# Nanobody variants against a translation initiation factor 3 C-terminal domain-containing protein

The target was a translation initiation factor 3 C-terminal domain-containing protein from Pentapetalae.

Target sequence: MDLKELKMGYNIDVHDYSVRLKAAQKFLKDGDKVKVIVNLKGRENEFRAKAVELLKQFQIDVGELATLEGKNFKDRNMFIVLVPNKILLQKAQDQPKEND

Starting nanobody (numbered sequentially, not by an antibody scheme): QVQLQESGGGLVQAGGSLRLSCAVSGIAVSDALMYWYRQAPGKQRELVAIIDTDGSTIYADSAKGRFTISRDNTKNTVYLQMDNLKPEDTAVYYCNAWYDPYDYWGQGTQVTVSS

Predicted starting complex, target first:
Amino acid sequence: MDLKELKMGYNIDVHDYSVRLKAAQKFLKDGDKVKVIVNLKGRENEFRAKAVELLKQFQIDVGELATLEGKNFKDRNMFIVLVPNKILLQKAQDQPKEND
Amino acid sequence: QVQLQESGGGLVQAGGSLRLSCAVSGIAVSDALMYWYRQAPGKQRELVAIIDTDGSTIYADSAKGRFTISRDNTKNTVYLQMDNLKPEDTAVYYCNAWYDPYDYWGQGTQVTVSS
Repeated sequence: MDLKELKMGYNIDVHDYSVRLKAAQKFLKDGDKVKVIVNLKGRENEFRAKAVELLKQFQIDVGELATLEGKNFKDRNMFIVLVPNKILLQKAQDQPKEND
Repeated sequence: QVQLQESGGGLVQAGGSLRLSCAVSGIAVSDALMYWYRQAPGKQRELVAIIDTDGSTIYADSAKGRFTISRDNTKNTVYLQMDNLKPEDTAVYYCNAWYDPYDYWGQGTQVTVSS
């Protein structure tokens, strides 16, 4: 089990977001942890809420492939850590799964 | 069963105030990240405010200085105090709980700010 890092800007567009989401799904299916990071620069408070929303949406979009191991929303290095959900990944490998 | 029920919306004049409530059952509000979102007609839903499990808060830029998120753990209720309301604050306001791994939503309450 390795830790894979995926970085996003707080204002990431839909295409780049989708690429990172697909990468996270692959890493989780391979049994790896995924750290999803938004580093904030400049006006800290202006972008903190957007970064949290982005990270929350990312975890929701990963869905049952992972559970949340940890988070940091308290400083400019904002992140979540997703770990594979072994029970559901076992089921996904045994059955064809609806992917995006 | 987790349920979130918003209340306190209505019609208010610009410059006025409203306090929204989100009554929660099934989980303790202190155990979840609690959110207020809003969605105006024809626009994407946007985050307004967050209160984390430790009580720390984060505000969207549009809300900072005018809106205050808070909670009352004994009533298991989250609030959004909205002051100095503007017509652009007109939206349906939603309460949301991120209680890992689950994401729970209320049905929303309409806030209408007339000029």

All structures and binding outcomes described here were predicted by computation, and none was measured.

## 1. Y35Q/I50V/N96F

Three binder residues changed together. Y35 in CDR1 had rested against target V52 and K56, I50 in CDR2 had touched V52, and N96 in CDR3 had hydrogen-bonded to K56.

The variant was predicted to bind far more weakly than the starting design, which remained the incumbent. No reliable binding geometry emerged. Smaller side chains over V52 and the loss of a polar partner for K56 were both plausible causes, but they could not be separated.

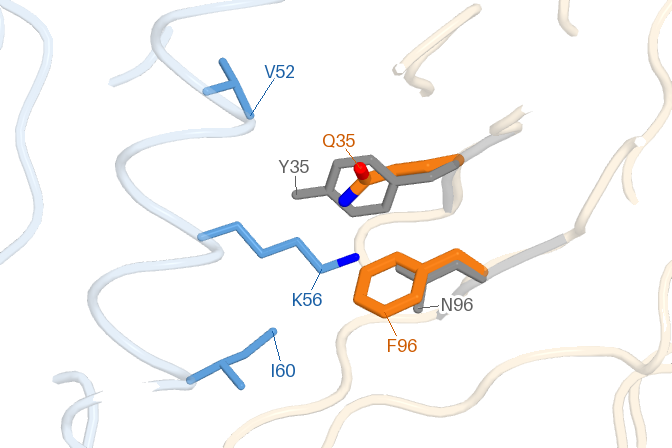
Y35Q and N96F overlaid on the earlier design's pose near target V52, K56 and I60, with old side chains in gray, new ones in orange and target residues in blue. In every panel, a dashed line is a polar contact in that particular model; the description keeps to bonds found in a majority of the models.

## 2. D52E

Binder D52, in CDR2, had formed a salt bridge with target K71. The mutation kept the charge and added one methylene.

Computed binding went down sharply, and the variant could not be placed on the target with confidence. Charge alone was evidently not enough, which suggested that this site needed the short reach of aspartate.

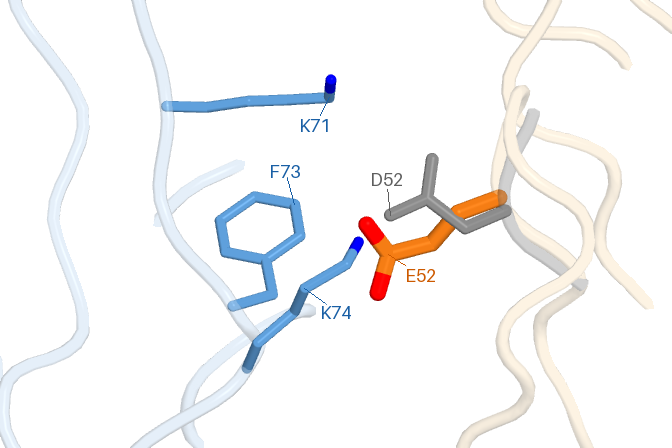
D52E with target K71, F73 and K74.

## 3. D103E

The same lengthening was applied in CDR3, where binder D103 had made a salt bridge with target K56 and touched I60.

This variant outperformed the incumbent in silico and replaced it. E103 kept the salt bridge and also lay against the K56 side chain, while binder W98 picked up the contact with I60. The longer acid probably met the lysine more comfortably, adding surface contact to the charge pairing.

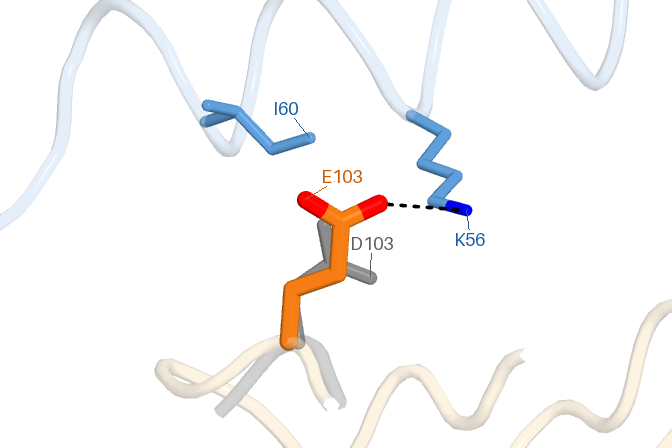
D103E with target K56 and I60.

## 4. A28T/D100R/E103N

Binder A28, in CDR1, had no persistent contact with the target. In CDR3, D100 had touched target L68 and hydrogen-bonded to its backbone, and E103 had paired with K56.

The combination was expected to be a weaker binder, so it was dropped. T28 stayed clear of the target, and R100 gave up L68 and only grazed Q59. N103 touched I60 and offered K56 a neutral hydrogen bond in place of the salt bridge. Either CDR3 mutation could have accounted for the decline.

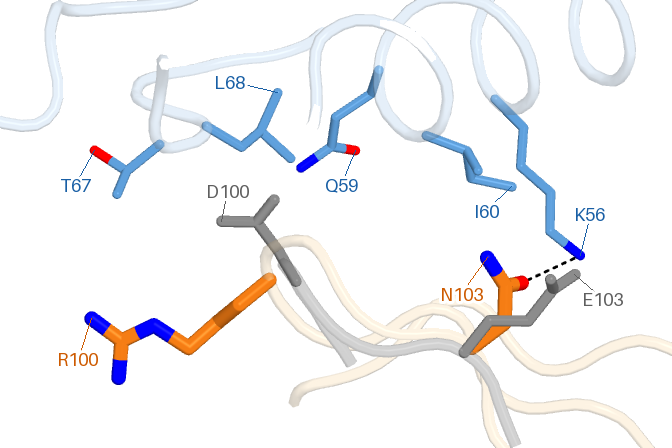
D100R and E103N with target K56, Q59, I60, T67 and L68.

## 5. N96P

Binder N96, the CDR3 residue that had hydrogen-bonded to target K56, became proline.

The variant underperformed the incumbent in silico by a wide margin. P96 made no lasting contact with the target. Binder W98 traded I60 for F73, and new contacts from binder L47 to E53 and D100 to Q59 did not compensate. Losing the amide partner of K56 probably mattered, although proline might also have distorted the base of the loop.

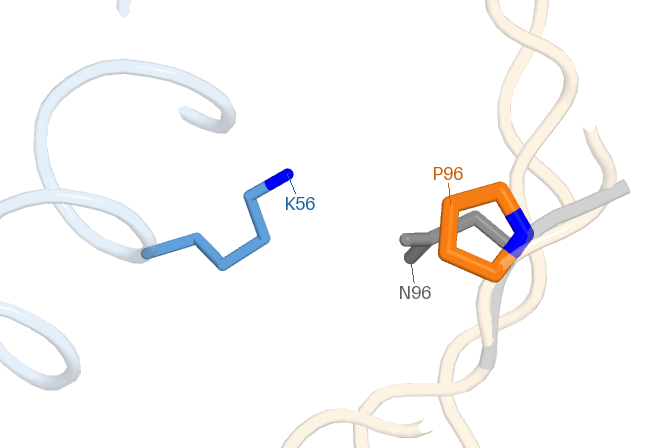
N96P with target K56.

## 6. W98L

Binder W98, in CDR3, had covered target K56, Q59 and I60 and hydrogen-bonded to Q59. Leucine offered a smaller, purely aliphatic side chain.

The variant was predicted to bind more tightly and became the incumbent, carrying D103E with it. L98 covered the same helix residues without the hydrogen bond. Binder D100 now bonded to Q59, while P101 reached target G63 and Y102 reached E64. Removing the bulky indole seemed to let the rest of CDR3 settle onto the target.

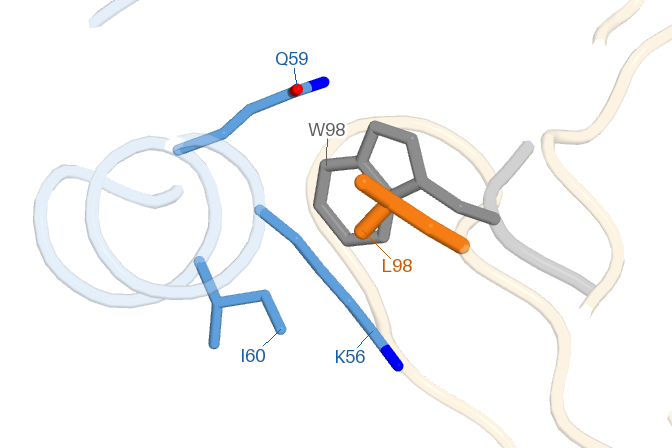
W98L with target K56, Q59 and I60.

## 7. L33W/Y59F/N96Y

In the binder, L33 of CDR1 had touched target F73, Y59 of CDR2 had only brushed A49, and N96 of CDR3 had bonded to K56.

Computed binding fell steeply, leaving no dependable model of the complex. The large rings at 33 and 96 might have crowded the interface, and the N96 amide was again missing. No single mutation could be blamed.

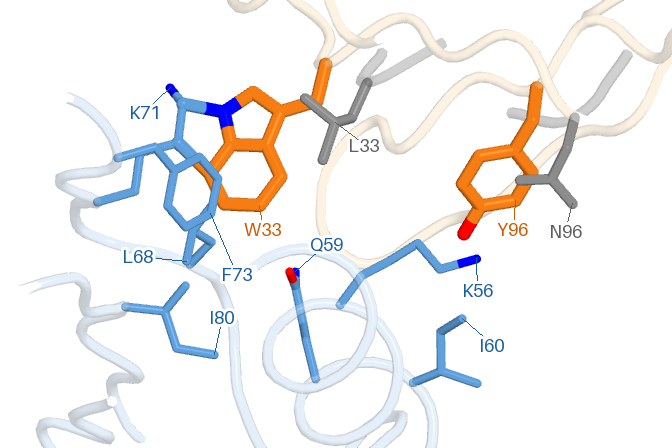
L33W and N96Y with target K56, Q59, I60, L68, K71, F73 and I80.

## 8. P101T

Binder P101, in CDR3, had sat against the target loop residues G63 and E64. Threonine brought a hydroxyl and a freer backbone.

Computed binding was essentially unchanged, and the incumbent was kept. T101 touched Q59 and G63 and hydrogen-bonded to the G63 backbone. Binder D100 now bonded to Q59 through its backbone instead of its side chain and touched T67, while L33 reached K71. These gains apparently just balanced the loss of the proline and its contact with E64.

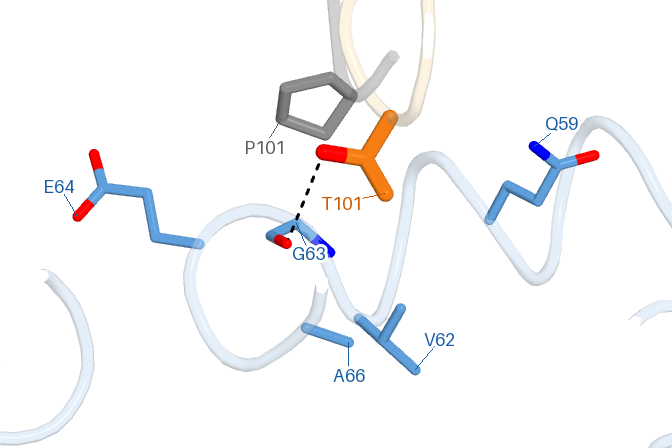
P101T with target Q59, V62, G63, E64 and A66.

## 9. D54A

Binder D54, in CDR2, had formed a salt bridge with target K74. Alanine removed the carboxylate.

The variant was expected to be a much weaker binder, and its position on the target was uncertain. An acid facing the lysine-bearing patch of K71 and K74 appeared to be an important anchor.

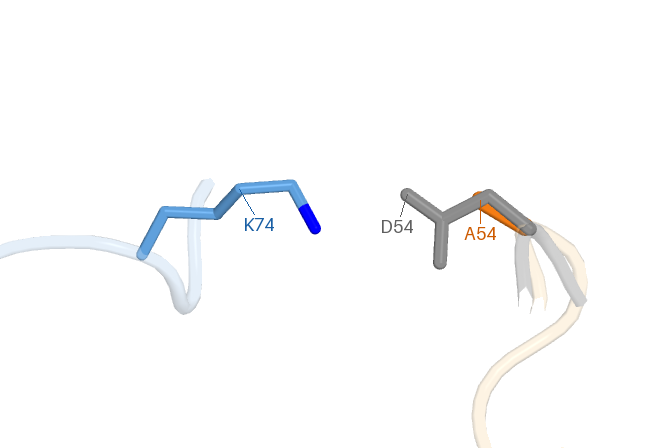
D54A overlaid on the earlier design's pose, with target K74.

## 10. D52W

Tryptophan replaced binder D52, the CDR2 salt-bridge partner of target K71.

This variant fell far short of the incumbent in silico and yielded no trustworthy complex. An indole could in principle have stacked on nearby target F73, but it removed the charge and added much bulk. As with D52E, the site seemed intolerant of anything longer than aspartate.

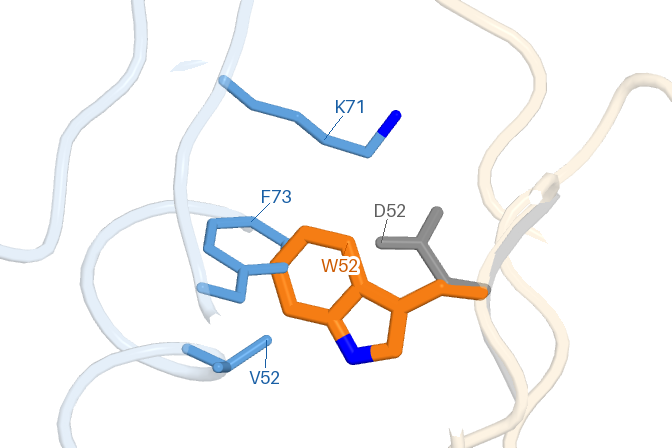
D52W overlaid on the earlier design's pose, with target V52, K71 and F73.

## 11. I58Y

Binder I58, in CDR2, had rested on the target helix at R48 and A49.

The tyrosine variant was predicted to bind more weakly and was not kept. Y58 retained both contacts and extended to V52 and F73, so the contacts alone did not explain the result. Touching more of the target did not guarantee a better fit.

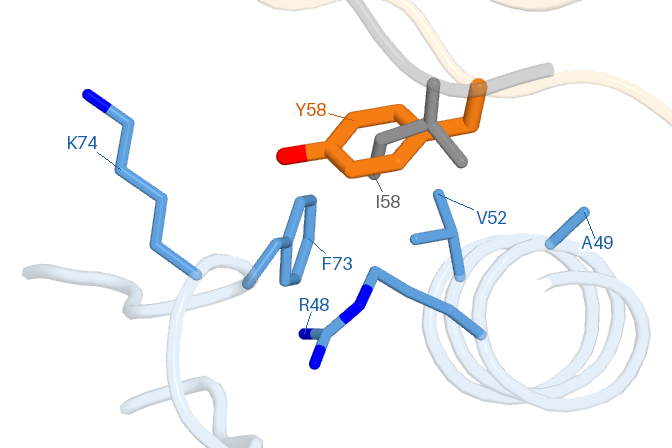
I58Y with target R48, A49, V52, F73 and K74.

## 12. D54S

Binder D54, the CDR2 partner of target K74, was changed to serine, which was small and polar but uncharged.

Computed binding dropped heavily, and no convincing docked arrangement was found. A hydroxyl rescued the position no better than alanine had, pointing to the negative charge as the likely requirement.

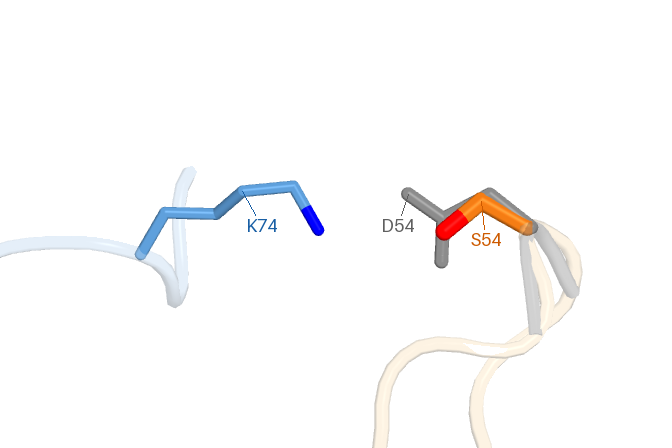
D54S overlaid on the earlier design's pose, with target K74.

## 13. I50T

Binder I50, in CDR2, had made a nonpolar contact with target V52. Threonine kept the beta branch but was shorter and carried a hydroxyl.

The variant was predicted to bind far more weakly, with no well-defined binding mode. A polar group facing valine, together with the lost carbon, probably spoiled a close hydrophobic fit.

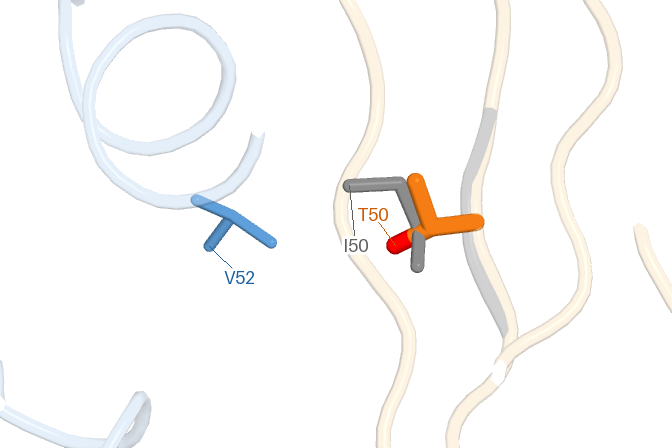
I50T overlaid on the earlier design's pose, with target V52.

## 14. L33V/S56L/D100N

Binder L33 in CDR1 had touched target F73, and S56 in CDR2 had hydrogen-bonded to K74. D100 in CDR3 had touched L68 and bonded to both Q59 and the L68 backbone.

The combination was expected to be a stronger binder and became the incumbent, with D103E and W98L retained. V33 only grazed K71, while L56 lay across F73 and K74. N100 kept the Q59 bond and the L68 contact but lost the backbone bond. Nearby, binder D52 gained contact with F73, T53 met K71, and D54 switched its salt bridge from K74 to K71.

Leucine suited the aromatic ring and the aliphatic stem of the lysine, and CDR2 seemed to seat more closely. The credit could not be divided among the three mutations.

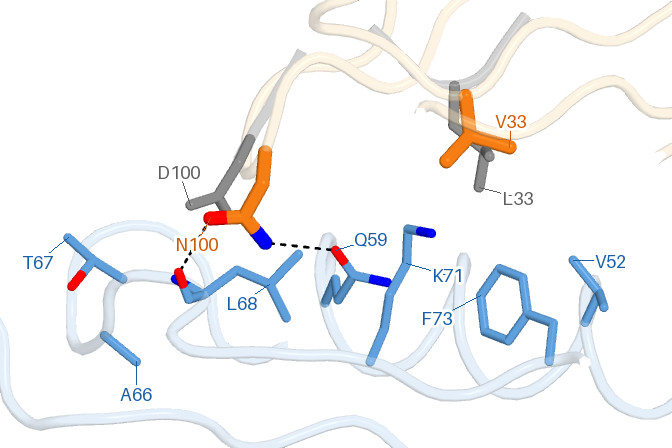
D100N and L33V with target V52, Q59, A66, T67, L68, K71 and F73.

## 15. T53S/N100I/E103L

Binder T53, in CDR2, had touched and hydrogen-bonded to target K71. In CDR3, N100 had bonded to Q59 and touched L68, while E103 had formed the K56 salt bridge and lay against K56 and I60.

The variant underperformed badly in silico, and its placement was unreliable. The two aliphatic replacements could supply neither the hydrogen bond nor the salt bridge, a likely cause, although an effect of T53S could not be excluded.

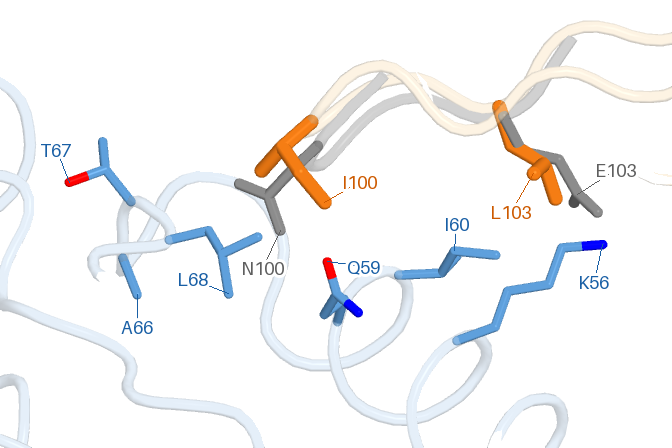
N100I and E103L overlaid on the earlier design's pose, with target K56, Q59, I60, A66, T67 and L68.

## 16. P101S

Serine replaced binder P101, which had still been resting on target G63 and E64.

Computed binding went down, and the proline stayed. S101 moved its contact to Q59 and hydrogen-bonded there, while binder N100 lost its hold on both Q59 and L68. Threonine had been tolerated in an earlier background, so proline did not seem indispensable. Serine, with neither a ring nor a branch, might have supported the loop less well.

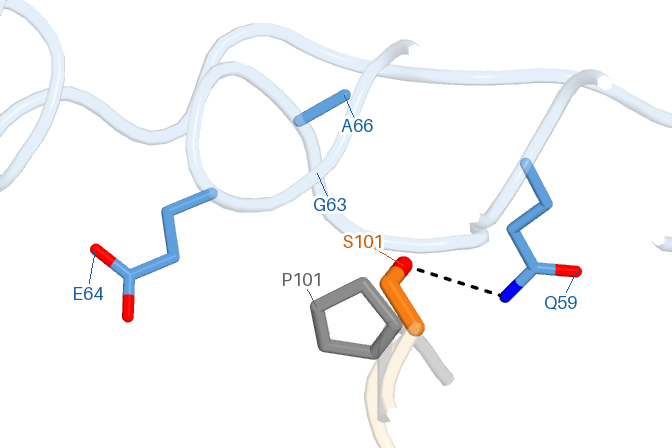
P101S with target Q59, G63, E64 and A66.

## 17. I50L/Y102R/E103Y

Binder I50 in CDR2 had touched target V52. In CDR3, Y102 had rested on and hydrogen-bonded to E64, and E103 had engaged K56 and I60.

This variant was expected to be a far weaker binder, and no credible complex was obtained. Arginine could in principle have paired with E64, but the K56 salt bridge was removed and the shape facing V52 was altered at the same time. The individual effects remained unresolved.

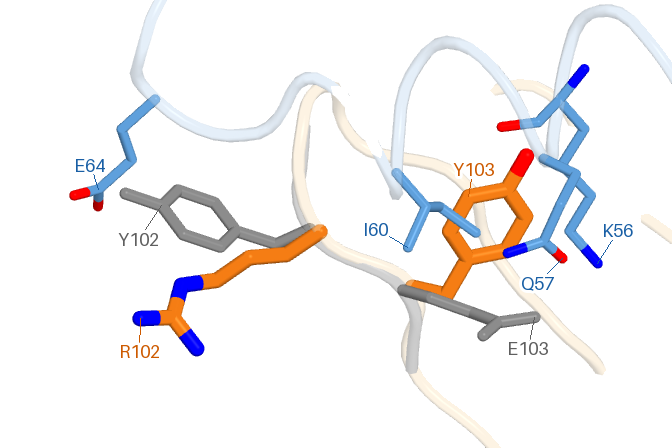
E103Y and Y102R overlaid on the earlier design's pose, with target K56, Q57, I60 and E64.

## 18. Y35R/I50Q/L56I

Binder Y35 in CDR1 had lain against target K56. In CDR2, I50 had touched V52, and L56 had covered F73 and K74.

Computed binding declined greatly, with no settled orientation on the target. Arginine might have been repelled by target K56, and glutamine, like threonine before it, put a polar group beside V52. The milder L56I could not be judged separately.

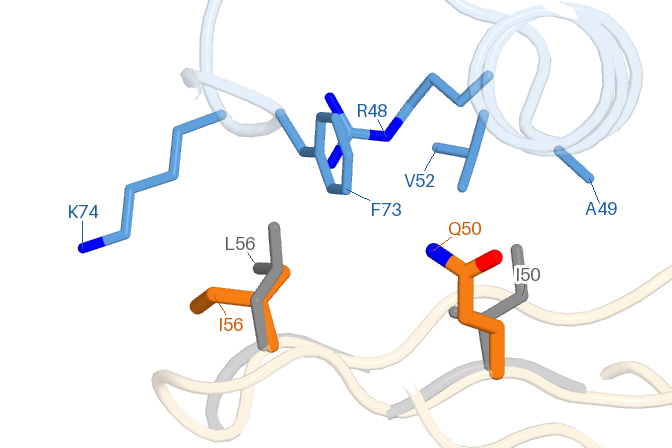
L56I and I50Q overlaid on the earlier design's pose, with target R48, A49, V52, F73 and K74.

## 19. D52Y

Binder D52, in CDR2, had by now been touching target F73 as well as forming its salt bridge with K71.

The tyrosine variant was predicted to bind much more weakly and could not be docked with any certainty. Together with glutamate and tryptophan, it suggested a tight site suited to a short acid.

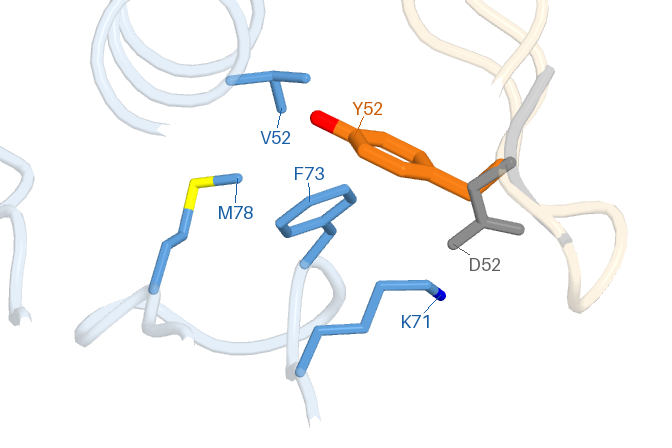
D52Y overlaid on the earlier design's pose, with target V52, K71, F73 and M78.

## The best design and what the target favored

The best design came from variant 14 and carried L33V/S56L/W98L/D100N/D103E. It was predicted to bind far more tightly than the starting nanobody, with a confidently modelled interface.

Final sequence: QVQLQESGGGLVQAGGSLRLSCAVSGIAVSDAVMYWYRQAPGKQRELVAIIDTDGLTIYADSAKGRFTISRDNTKNTVYLQMDNLKPEDTAVYYCNALYNPYEYWGQGTQVTVSS

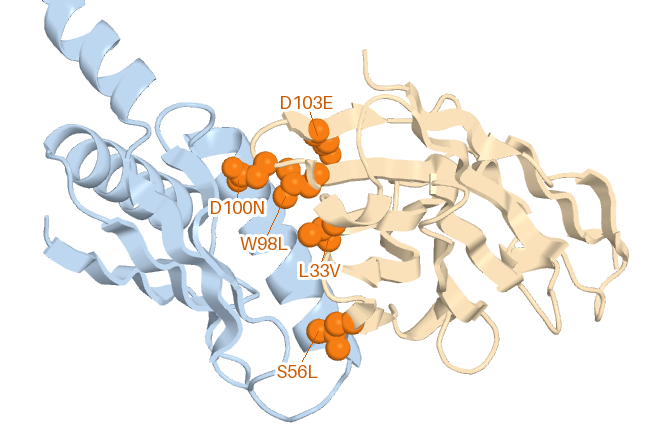
The whole final complex, with the target in pale blue, the binder in pale orange and the side chains that differ from the start as orange spheres.

The predictions favored acidic and polar partners for the target's lysines. Target K56 was surrounded by binder Y35, Y37, N96, L98 and E103, with glutamate preferred over aspartate at 103 and every variant lacking the amide at 96 faring poorly. Target K71 was held by binder D52, T53 and D54, where 52 appeared to need a short acid and 54 a negative charge.

Around these polar anchors, the models favored aliphatic side chains of moderate size: binder I50 on target V52, I58 on R48 and A49, and L98 along K56, Q59 and I60. Binder L56 on F73 and K74 and N100 at Q59 and L68 fitted well, although they entered only together with V33. Proline or threonine served at 101, and Y102 met target E64. The framework contacts of binder L47 and Y37 with target E53, and the like charges of binder D61 and target E46, were never tested by mutation.

The predictions argued against removing the acids that faced the lysines, lengthening residue 52, placing a polar group at 50, shrinking 101 to serine, or using the large aromatic rings tried at 52, 58 and 98.